Biochemist: A tyrosine on a strand, preceded by an acidic loop and helix, marks this site on a DUF5615 domain-containing protein from Cyanobacteriota. The binder is an antibody Fv.

The target sequence is: MRILFDQGTPAPLRRSLTAHVVSTAYEQGWSTVTNGDLIRLAEQQGFELLITTDTNLRYQQNLQERTIAILVLSTTSWPRIRAAADQVVEVVADLSAGDYCELRIP

The starting design is: VH: QVQLVQSGAEVKKPGASVKVSCKAFGYTFTDHLIHWVRQAPGQGLEWVGWINPQVDLTRYAQKFQGRVTMTRDTSISTAYMELSRLRSDDTAVYYCARGYQYRLRILDSWGQGTMVTVSS VL: DIQMTQSPSSVSASVGDRVTIACQASQYIDNKLNWYQQRPGKAPQLLIYKASNLQSGVPSRFSGSGSGTDFTLTINSLQPEDFATYYCQQGKTDPTTFGGGTKLEIK

Here is the predicted structure of the unmutated complex.
Amino acid sequence: MRILFDQGTPAPLRRSLTAHVVSTAYEQGWSTVTNGDLIRLAEQQGFELLITTDTNLRYQQNLQERTIAILVLSTTSWPRIRAAADQVVEVVADLSAGDYCELRIP
Amino acid sequence: QVQLVQSGAEVKKPGASVKVSCKAFGYTFTDHLIHWVRQAPGQGLEWVGWINPQVDLTRYAQKFQGRVTMTRDTSISTAYMELSRLRSDDTAVYYCARGYQYRLRILDSWGQGTMVTVSS
Amino acid sequence: DIQMTQSPSSVSASVGDRVTIACQASQYIDNKLNWYQQRPGKAPQLLIYKASNLQSGVPSRFSGSGSGTDFTLTINSLQPEDFATYYCQQGKTDPTTFGGGTKLEIK
Repeated sequence: MRILFDQGTPAPLRRSLTAHVVSTAYEQGWSTVTNGDLIRLAEQQGFELLITTDTNLRYQQNLQERTIAILVLSTTSWPRIRAAADQVVEVVADLSAGDYCELRIP
Repeated sequence: QVQLVQSGAEVKKPGASVKVSCKAFGYTFTDHLIHWVRQAPGQGLEWVGWINPQVDLTRYAQKFQGRVTMTRDTSISTAYMELSRLRSDDTAVYYCARGYQYRLRILDSWGQGTMVTVSS
Repeated sequence: DIQMTQSPSSVSASVGDRVTIACQASQYIDNKLNWYQQRPGKAPQLLIYKASNLQSGVPSRFSGSGSGTDFTLTINSLQPEDFATYYCQQGKTDPTTFGGGTKLEIK
């Protein structure tokens, strides 16, 4: 799967997602892009999943017609995300086009 | 213990609408999809659609698009399915079912079913 | 859409028998195949998820196997409570789709 991380998603998480092709918003030159524009650009560039830590995304975006899958992580904390990396991997494996999931990380 | 409790049986005439409710107990309602699946008498299972209660996001099977509306009220942990312009071939038991958290299409808990009869 | 073909449509068996039910997807679905049991007059219940994982509380005489397009449900040492209809379901993509069912009857 071609996966995009937004700026708030810890880059080291890509080490747990080696079955996929991971890019960051920074690597794409999209560091200053709003999340609405980020989703649109990601779809245009053929990304299949956006991983984000922006828990407000659901209030700001029309999710109904999106083709990209979206996974929201409940924290920006790398230590907490690292401890839940196996669960992130399992969720990513089960997502399909247009799915939206918010993963609670303890 | 997870439980889904559905509203009672309904008898409708062709052209009417029906609204079935599904009240959830024993889990965080907004963390799981609610699927709707129907079963005509003596027939198999047919997916109608799902609602994501957290974001009020829906997806419907194409044959129901334009006739079905799925809603929810998070304050009472209840999902609804409304089917309009009823026909006799809409006669079925309608089930709500919970999508397992993060495994969206595994239906791990089911309501008891609501019989909807459409007759002239 | 992914069609699910289930066979046989019915089977008669005795208590203690081994029963195998087949399910075939029209497209590759990886391991995203679930099995449900429906007793007469009752709602379906999840037995097996993702081809081979036994749902909590399901007896170990139930097992699932397969990947890709071809899947099986096996019931070892059939019990009286196992007489029901069994459905497979692909969980890979919307619309999620079910097999036509296999009615297991006592003989």

How should I read the comparisons?

Structural biologist: Every structure and every judgment about binding here is computed, not measured. HC and LC mark the binder's heavy and light chains, each numbered sequentially rather than by an antibody scheme.

Biochemist: What does LC Lys50His do?

Structural biologist: This CDR-L2 lysine forms a salt bridge with target Asp94, on the helix. The mutation is predicted to be advantageous and is kept. Histidine hydrogen-bonds to that aspartate, while LC Lys32 leaves the target Ala93 backbone and replaces HC Arg103 as the aspartate's salt-bridge partner. Less crowding of positive charges may explain the gain.

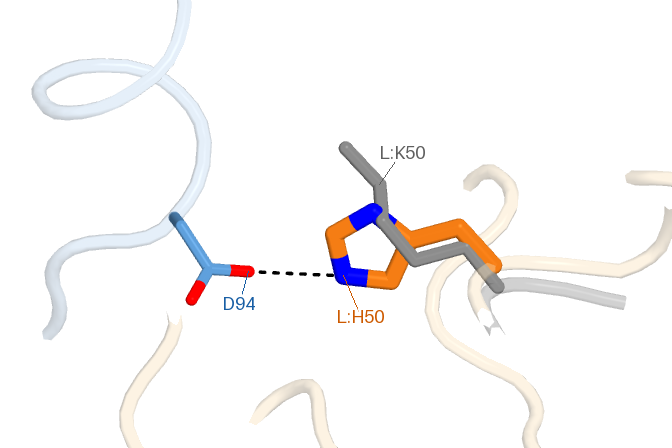
LC Lys50His beside target Asp94, with the old side chain gray, the new one orange and the target blue. Dashes in these pictures mark polar contacts in a single prediction; the description keeps to bonds found in a majority of the models.

Biochemist: And HC Arg105Asn + LC Lys92Ile?

Structural biologist: The CDR-H3 arginine hydrogen-bonds to target Ser96 and pairs with target Asp99; the CDR-L3 lysine only grazes that serine. This candidate ranks far lower than the best design so far. It has no reliable placement on the target. Losing the charge pair is a plausible cause, but the two mutations cannot be separated.

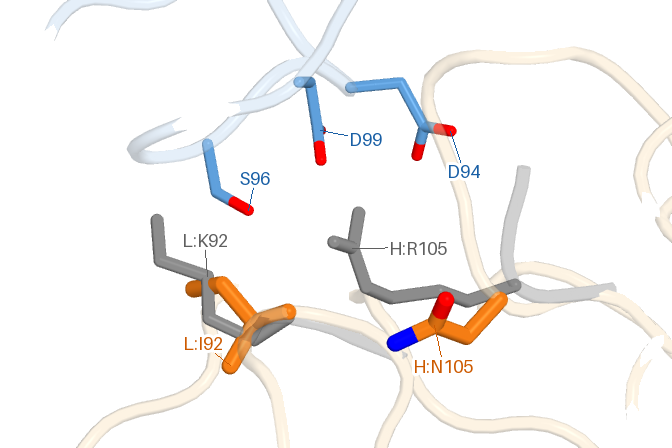
HC Arg105Asn + LC Lys92Ile, overlaid on the earlier pose, with target Asp94, Ser96 and Asp99.

Biochemist: What about HC Tyr102Asn?

Structural biologist: This CDR-H3 tyrosine lies against target Val91, Cys101 and Leu103 and hydrogen-bonds to the target Arg104 backbone. The candidate comes out far behind in the prediction. The binder shifts, and asparagine retains only the valine contact. It seems too small and polar for this hydrophobic patch between helix and strand.

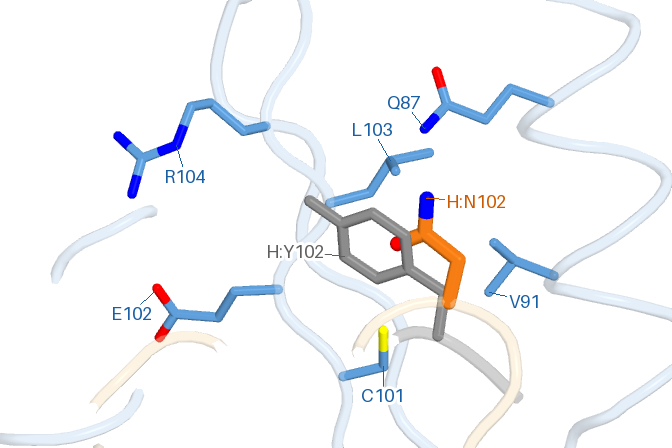
HC Tyr102Asn with target Val91, Cys101, Leu103 and Arg104.

Biochemist: Next door, how does HC Arg103Ile fare?

Structural biologist: The arginine makes a salt bridge with target Glu90 and rests against target Asp94. The mutation is predicted to be very damaging. Isoleucine touches target Asp99 in the loop instead, suggesting that a short, branched side chain cannot cover the helix face.

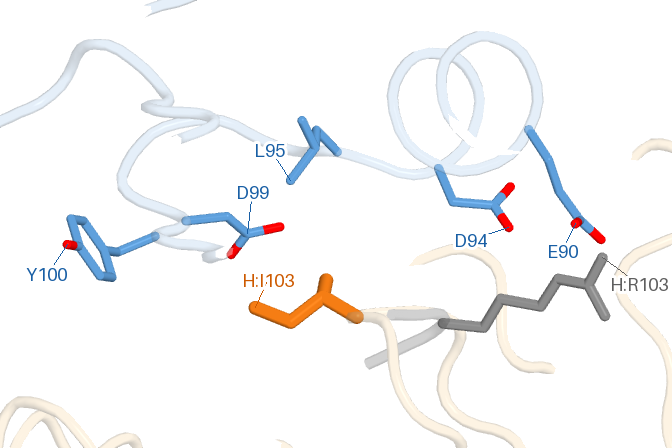
HC Arg103Ile among target Glu90, Asp94 and Asp99.

Biochemist: What happens with HC Val55Ala + HC Tyr102Arg?

Structural biologist: The CDR-H2 valine nestles against target Arg58, Leu63 and Tyr100, and the tyrosine fills its hydrophobic patch. The pair is far inferior by the score. Alanine loses target Leu63. Arginine keeps target Val91 but abandons the strand to bond with target Gln87 and Glu90. The new polar contacts apparently cannot repay the packing lost across both positions.

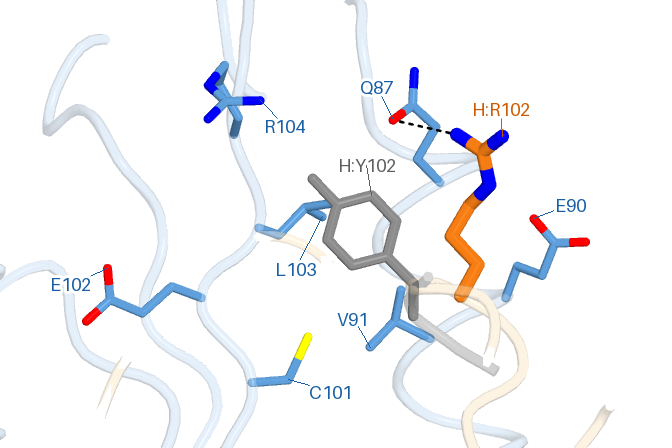
HC Tyr102Arg with target Gln87, Glu90, Val91, Cys101 and Leu103.

Biochemist: And HC Leu104Val?

Structural biologist: This CDR-H3 leucine leans on target Asp99, and its backbone hydrogen-bonds to target Asp94. Valine ranks much lower. It hardly reaches target Asp99, and the backbone bond disappears, as does HC Tyr102's hydrogen bond. Leucine's particular shape probably helps seat the whole loop.

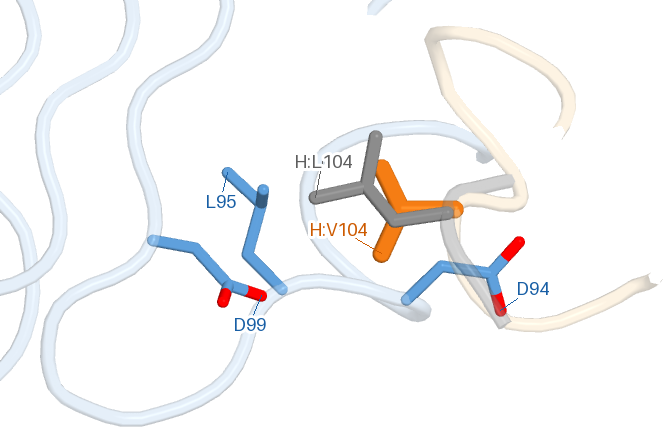
HC Leu104Val near target Asp94, Leu95 and Asp99.

Biochemist: How does HC Tyr102Ile compare?

Structural biologist: Tyrosine spans target Val91, Cys101 and Leu103 and reaches the backbone beyond. Isoleucine comes out far behind in the prediction. It touches only the cysteine, the binder moves, and HC Asp31, Arg103 and Leu104 all lose contacts. Hydrophobic character alone seems insufficient here.

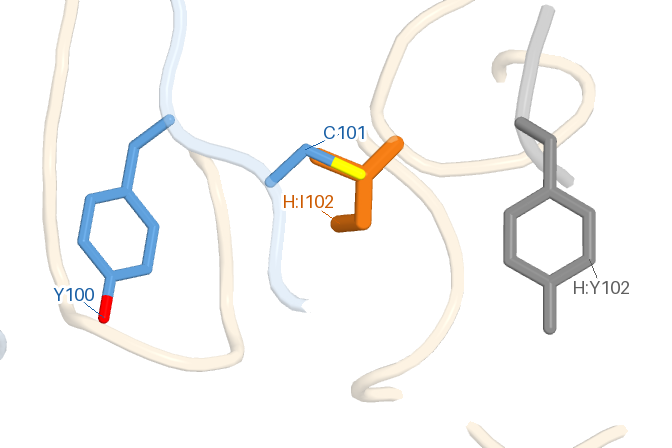
HC Tyr102Ile with target Tyr100 and Cys101, the old binder overlaid on the new pose.

Biochemist: What does HC Gln54Lys change?

Structural biologist: This CDR-H2 glutamine lies against target Arg58 and Glu102. The mutation is predicted to be tolerated, ranking about level, and is not kept. Lysine preserves both contacts and adds a salt bridge to the glutamate, but its charge sits near the arginine. Attraction and repulsion may cancel.

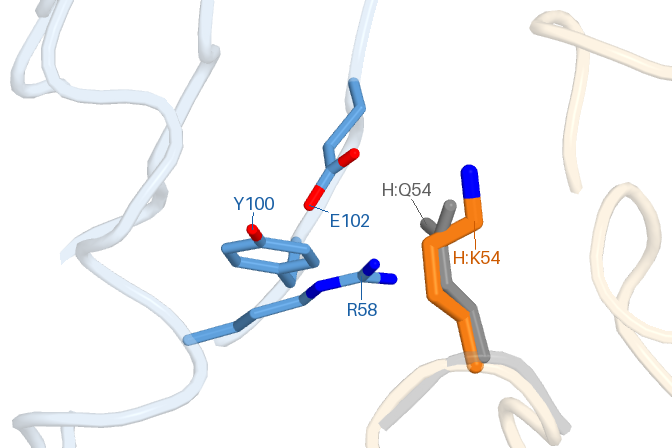
HC Gln54Lys beside target Arg58, Tyr100 and Glu102.

Biochemist: And LC Thr96Val?

Structural biologist: This CDR-L3 threonine has no consistent contact with the target. The candidate is superior by the score and becomes the best design so far. Valine has no consistent contact either, so the interface contacts do not explain the gain.

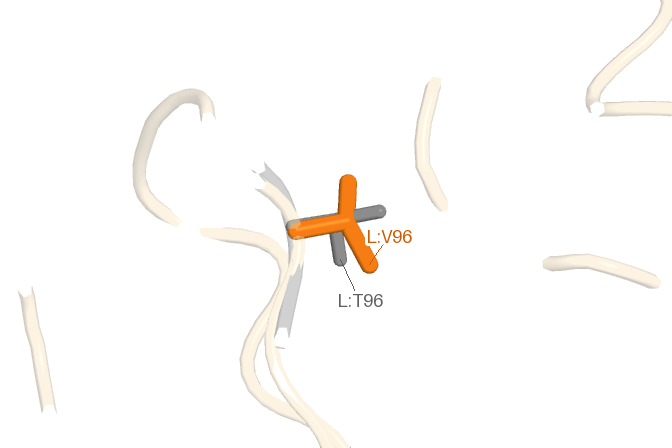
LC Thr96Val, with no target residue near enough to draw.

Biochemist: On that background, what about HC Asn52Val?

Structural biologist: The CDR-H2 asparagine hydrogen-bonds to the backbone of target Tyr100. Replacing it is predicted to be highly damaging. Valine merely brushes that residue and has no polar group for the bond. HC Gln54 and LC Lys92 gain hydrogen bonds, but HC Tyr102 and Arg105 lose theirs, and the tyrosine leaves target Cys101. The asparagine probably aligns the binder along the strand.

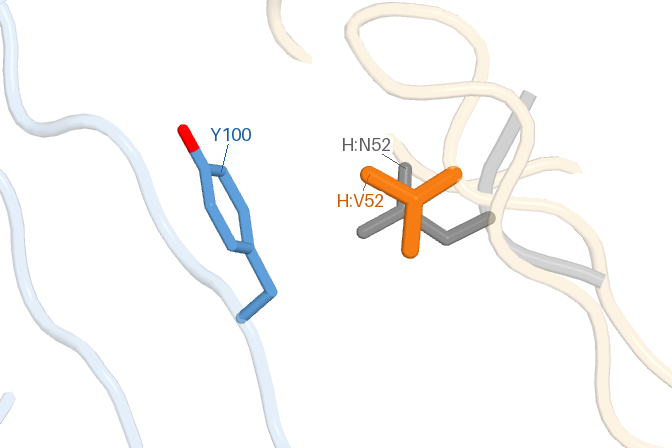
HC Asn52Val next to target Tyr100.

Biochemist: How does HC Tyr102Ala do?

Structural biologist: The ring still covers target Val91, Cys101 and Leu103. Alanine ranks far lower. It only skims target Glu90, Val91 and Asp94, and the hydrogen bond to target Ser96 passes from HC Arg105 to the LC Lys92 backbone. A methyl group presumably leaves the patch largely unfilled.

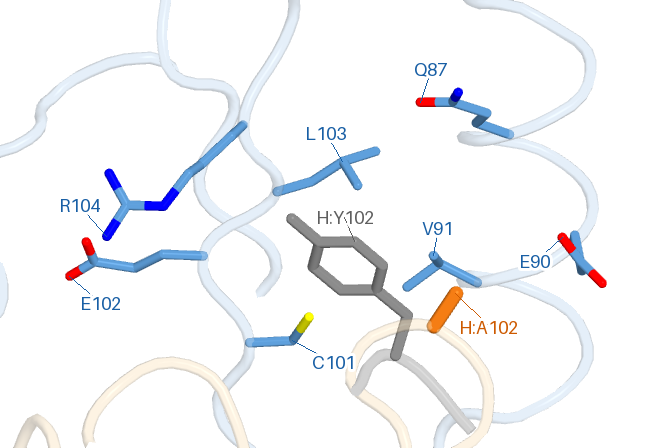
HC Tyr102Ala with target Glu90, Val91, Cys101 and Leu103.

Biochemist: And HC Leu57Met + HC Tyr102His?

Structural biologist: The CDR-H2 leucine contacts target Leu63 and Gln64, while the tyrosine bridges helix and strand. This candidate is much inferior by the score. Methionine keeps its neighbors and adds target Tyr100, but histidine holds only target Val91, and HC Arg103 slips off target Asp94. The smaller, more polar ring is the likelier culprit, given the other replacements there, though this pair does not isolate it.

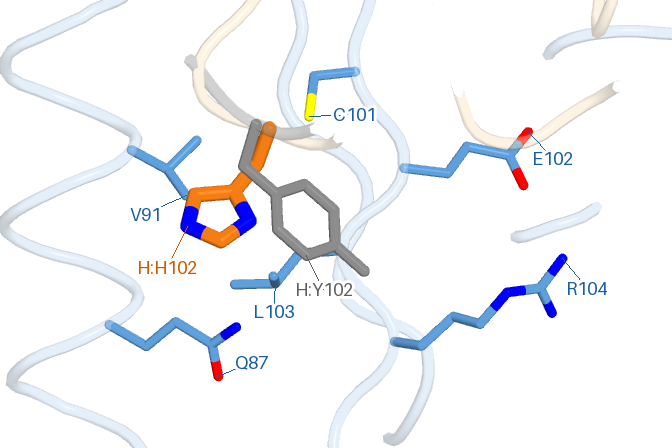
HC Tyr102His near target Val91, Cys101, Leu103 and Arg104.

Biochemist: What comes of HC Arg59Tyr?

Structural biologist: In the best design so far, this CDR-H2 arginine hydrogen-bonds to the target Ala97 backbone. Tyrosine comes out behind in the prediction. It finds no lasting contact, and target Ser96 again trades HC Arg105 for LC Lys92. A long, flexible donor may reach this loop more easily than a rigid ring.

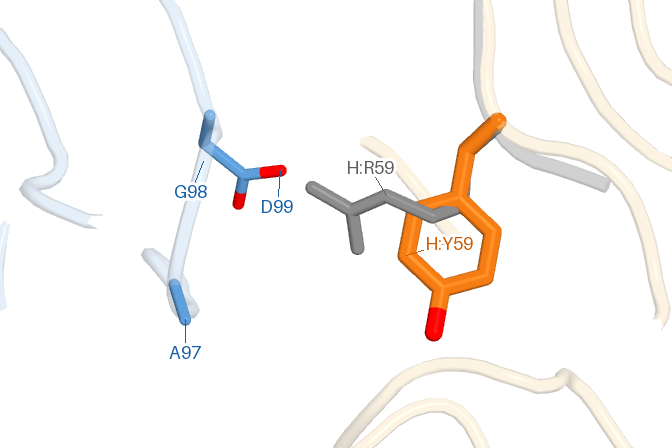
HC Arg59Tyr beside target Ala97, Gly98 and Asp99.

Biochemist: What about LC Lys32Val?

Structural biologist: This CDR-L1 lysine lies against target Asp94 and forms a salt bridge with it. The mutation is predicted to be severely damaging. The binder cannot be placed with confidence, so new contacts are unknown. Valine lacks both the reach and the charge, and either could matter.

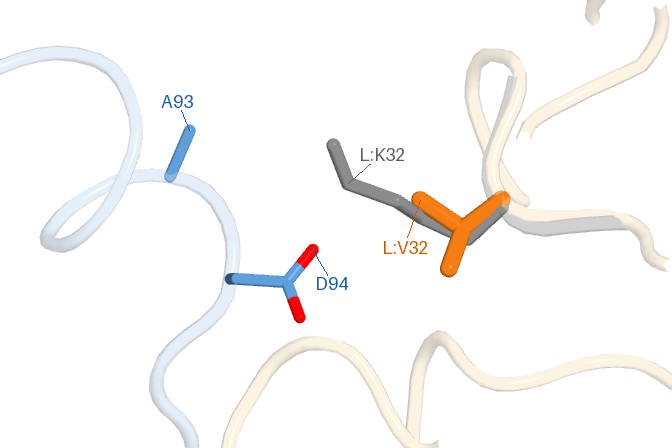
LC Lys32Val, superimposed on the earlier pose, with target Ala93 and Asp94.

Biochemist: How does HC Val55Gln + HC Leu104Arg fare?

Structural biologist: The valine contacts target Arg58, Leu63 and Tyr100; the leucine engages target Asp94 and Asp99. The candidate ranks far lower. Glutamine keeps the same neighbors. Arginine retains the backbone bond, pairs with target Asp99 and bonds to the target Tyr100 backbone, yet LC Lys32 loses target Asp94. Burying polar groups in place of hydrophobic ones may cost more than the new bonds return.

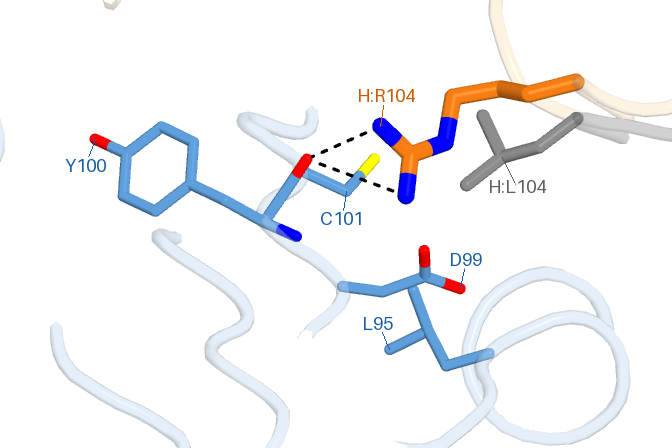
HC Leu104Arg with target Leu95, Asp99, Tyr100 and Cys101.

Biochemist: And HC Gln54Leu + HC Arg103Phe?

Structural biologist: The glutamine touches target Arg58 and Glu102; the arginine pairs with target Glu90 and rests on target Asp94. This candidate comes out ahead in the prediction, and both mutations are kept. Each new side chain packs against its predecessor's partners, although the salt bridge is gone and LC Lys32 loses target Asp94. Charged residues have nonpolar stems too, which leucine and phenylalanine may cover well. Neither mutation can be credited alone.

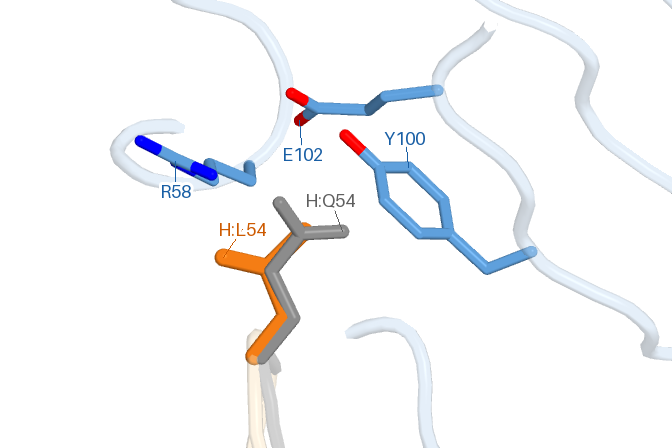
HC Gln54Leu among target Arg58, Tyr100 and Glu102.

Biochemist: What does HC Leu104Arg do by itself on this design?

Structural biologist: Leucine still leans on target Asp99, with its backbone bonded to target Asp94. Arginine is inferior by the score. It again adds bonds to target Asp99 and the target Tyr100 backbone, and HC Arg105 gains bonds to target Asp94. These contacts do not explain the drop; stripping water from a bulky charged group might.

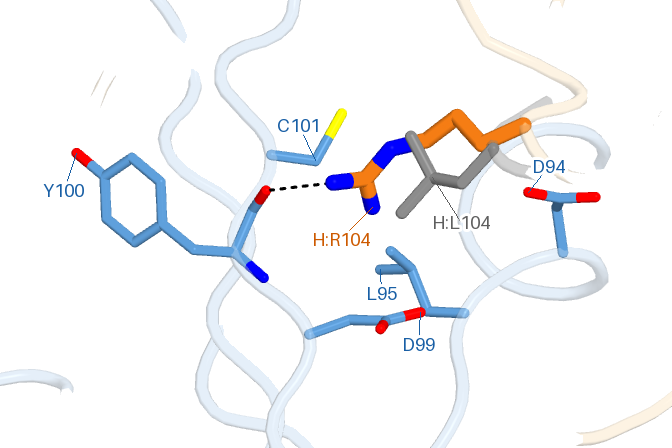
HC Leu104Arg beside target Asp94, Asp99 and Tyr100.

Biochemist: What about HC Leu57Trp + HC Arg105Tyr?

Structural biologist: The leucine sits against target Leu63 and Gln64, and the arginine bonds to target Ser96 and Asp99. The pair ranks much lower. No dependable arrangement of the complex emerges. Tryptophan may be too bulky, and tyrosine cannot supply the salt bridge, but their shares are unresolved.

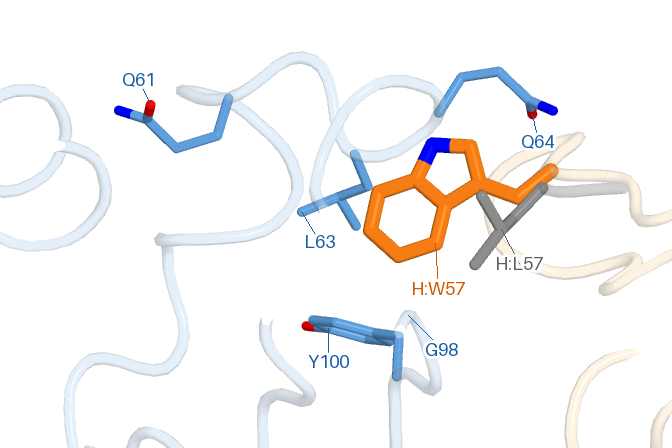
HC Leu57Trp, overlaid on the earlier pose, with target Leu63, Gln64 and Tyr100.

Biochemist: Which design is best overall?

Structural biologist: The one carrying HC Gln54Leu + HC Arg103Phe + LC Lys50His + LC Thr96Val. It ranks far higher than the start, and its interface is confidently predicted.

Its sequence is: VH: QVQLVQSGAEVKKPGASVKVSCKAFGYTFTDHLIHWVRQAPGQGLEWVGWINPLVDLTRYAQKFQGRVTMTRDTSISTAYMELSRLRSDDTAVYYCARGYQYFLRILDSWGQGTMVTVSS VL: DIQMTQSPSSVSASVGDRVTIACQASQYIDNKLNWYQQRPGKAPQLLIYHASNLQSGVPSRFSGSGSGTDFTLTINSLQPEDFATYYCQQGKTDPVTFGGGTKLEIK

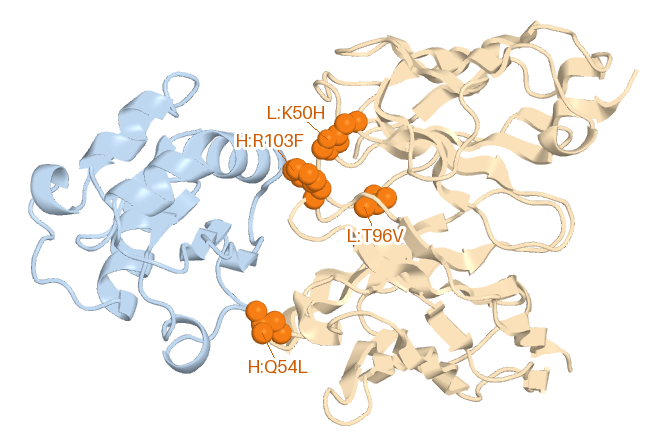
The whole final complex, with the target pale blue, the binder pale orange and side chains that differ from the start as orange spheres.

Biochemist: So what does this target want from a binder?

Structural biologist: The predictions favor an interface carried by CDR-H3 and CDR-H2. In CDR-H3, they favor HC Tyr102, whose ring covers the hydrophobic patch while its hydroxyl reaches the backbone; every candidate replacing it falls far behind. HC position 103 appears to need enough length or breadth to cover the helix, as arginine and phenylalanine do and isoleucine does not. HC position 104 favors leucine over valine or arginine. HC Arg105 supplies the charge opposite target Asp99, though its replacements appear only in pairs.

In CDR-H2, the predictions favor hydrogen bonds to the target backbone from HC Asn52 and Arg59. The best design also has medium-sized hydrophobic residues at HC positions 54, 55 and 57, a preference that rests on paired mutations. HC Asp31 pairing with target Arg104 and HC Thr58 bonding to target Gln64 round out the interface, but neither is varied.

On the light chain, the predictions favor LC His50, Val96 and Lys32, although none holds a steady target contact in the final model. LC Asp94 remains near target Asp99, a possible repulsion left untested. Above all, the predictions argue against shrinking the CDR-H3 side chains, giving up bonds to the target backbone, or trading a well-fitted hydrophobic residue for an extra salt bridge just because the surface is acidic.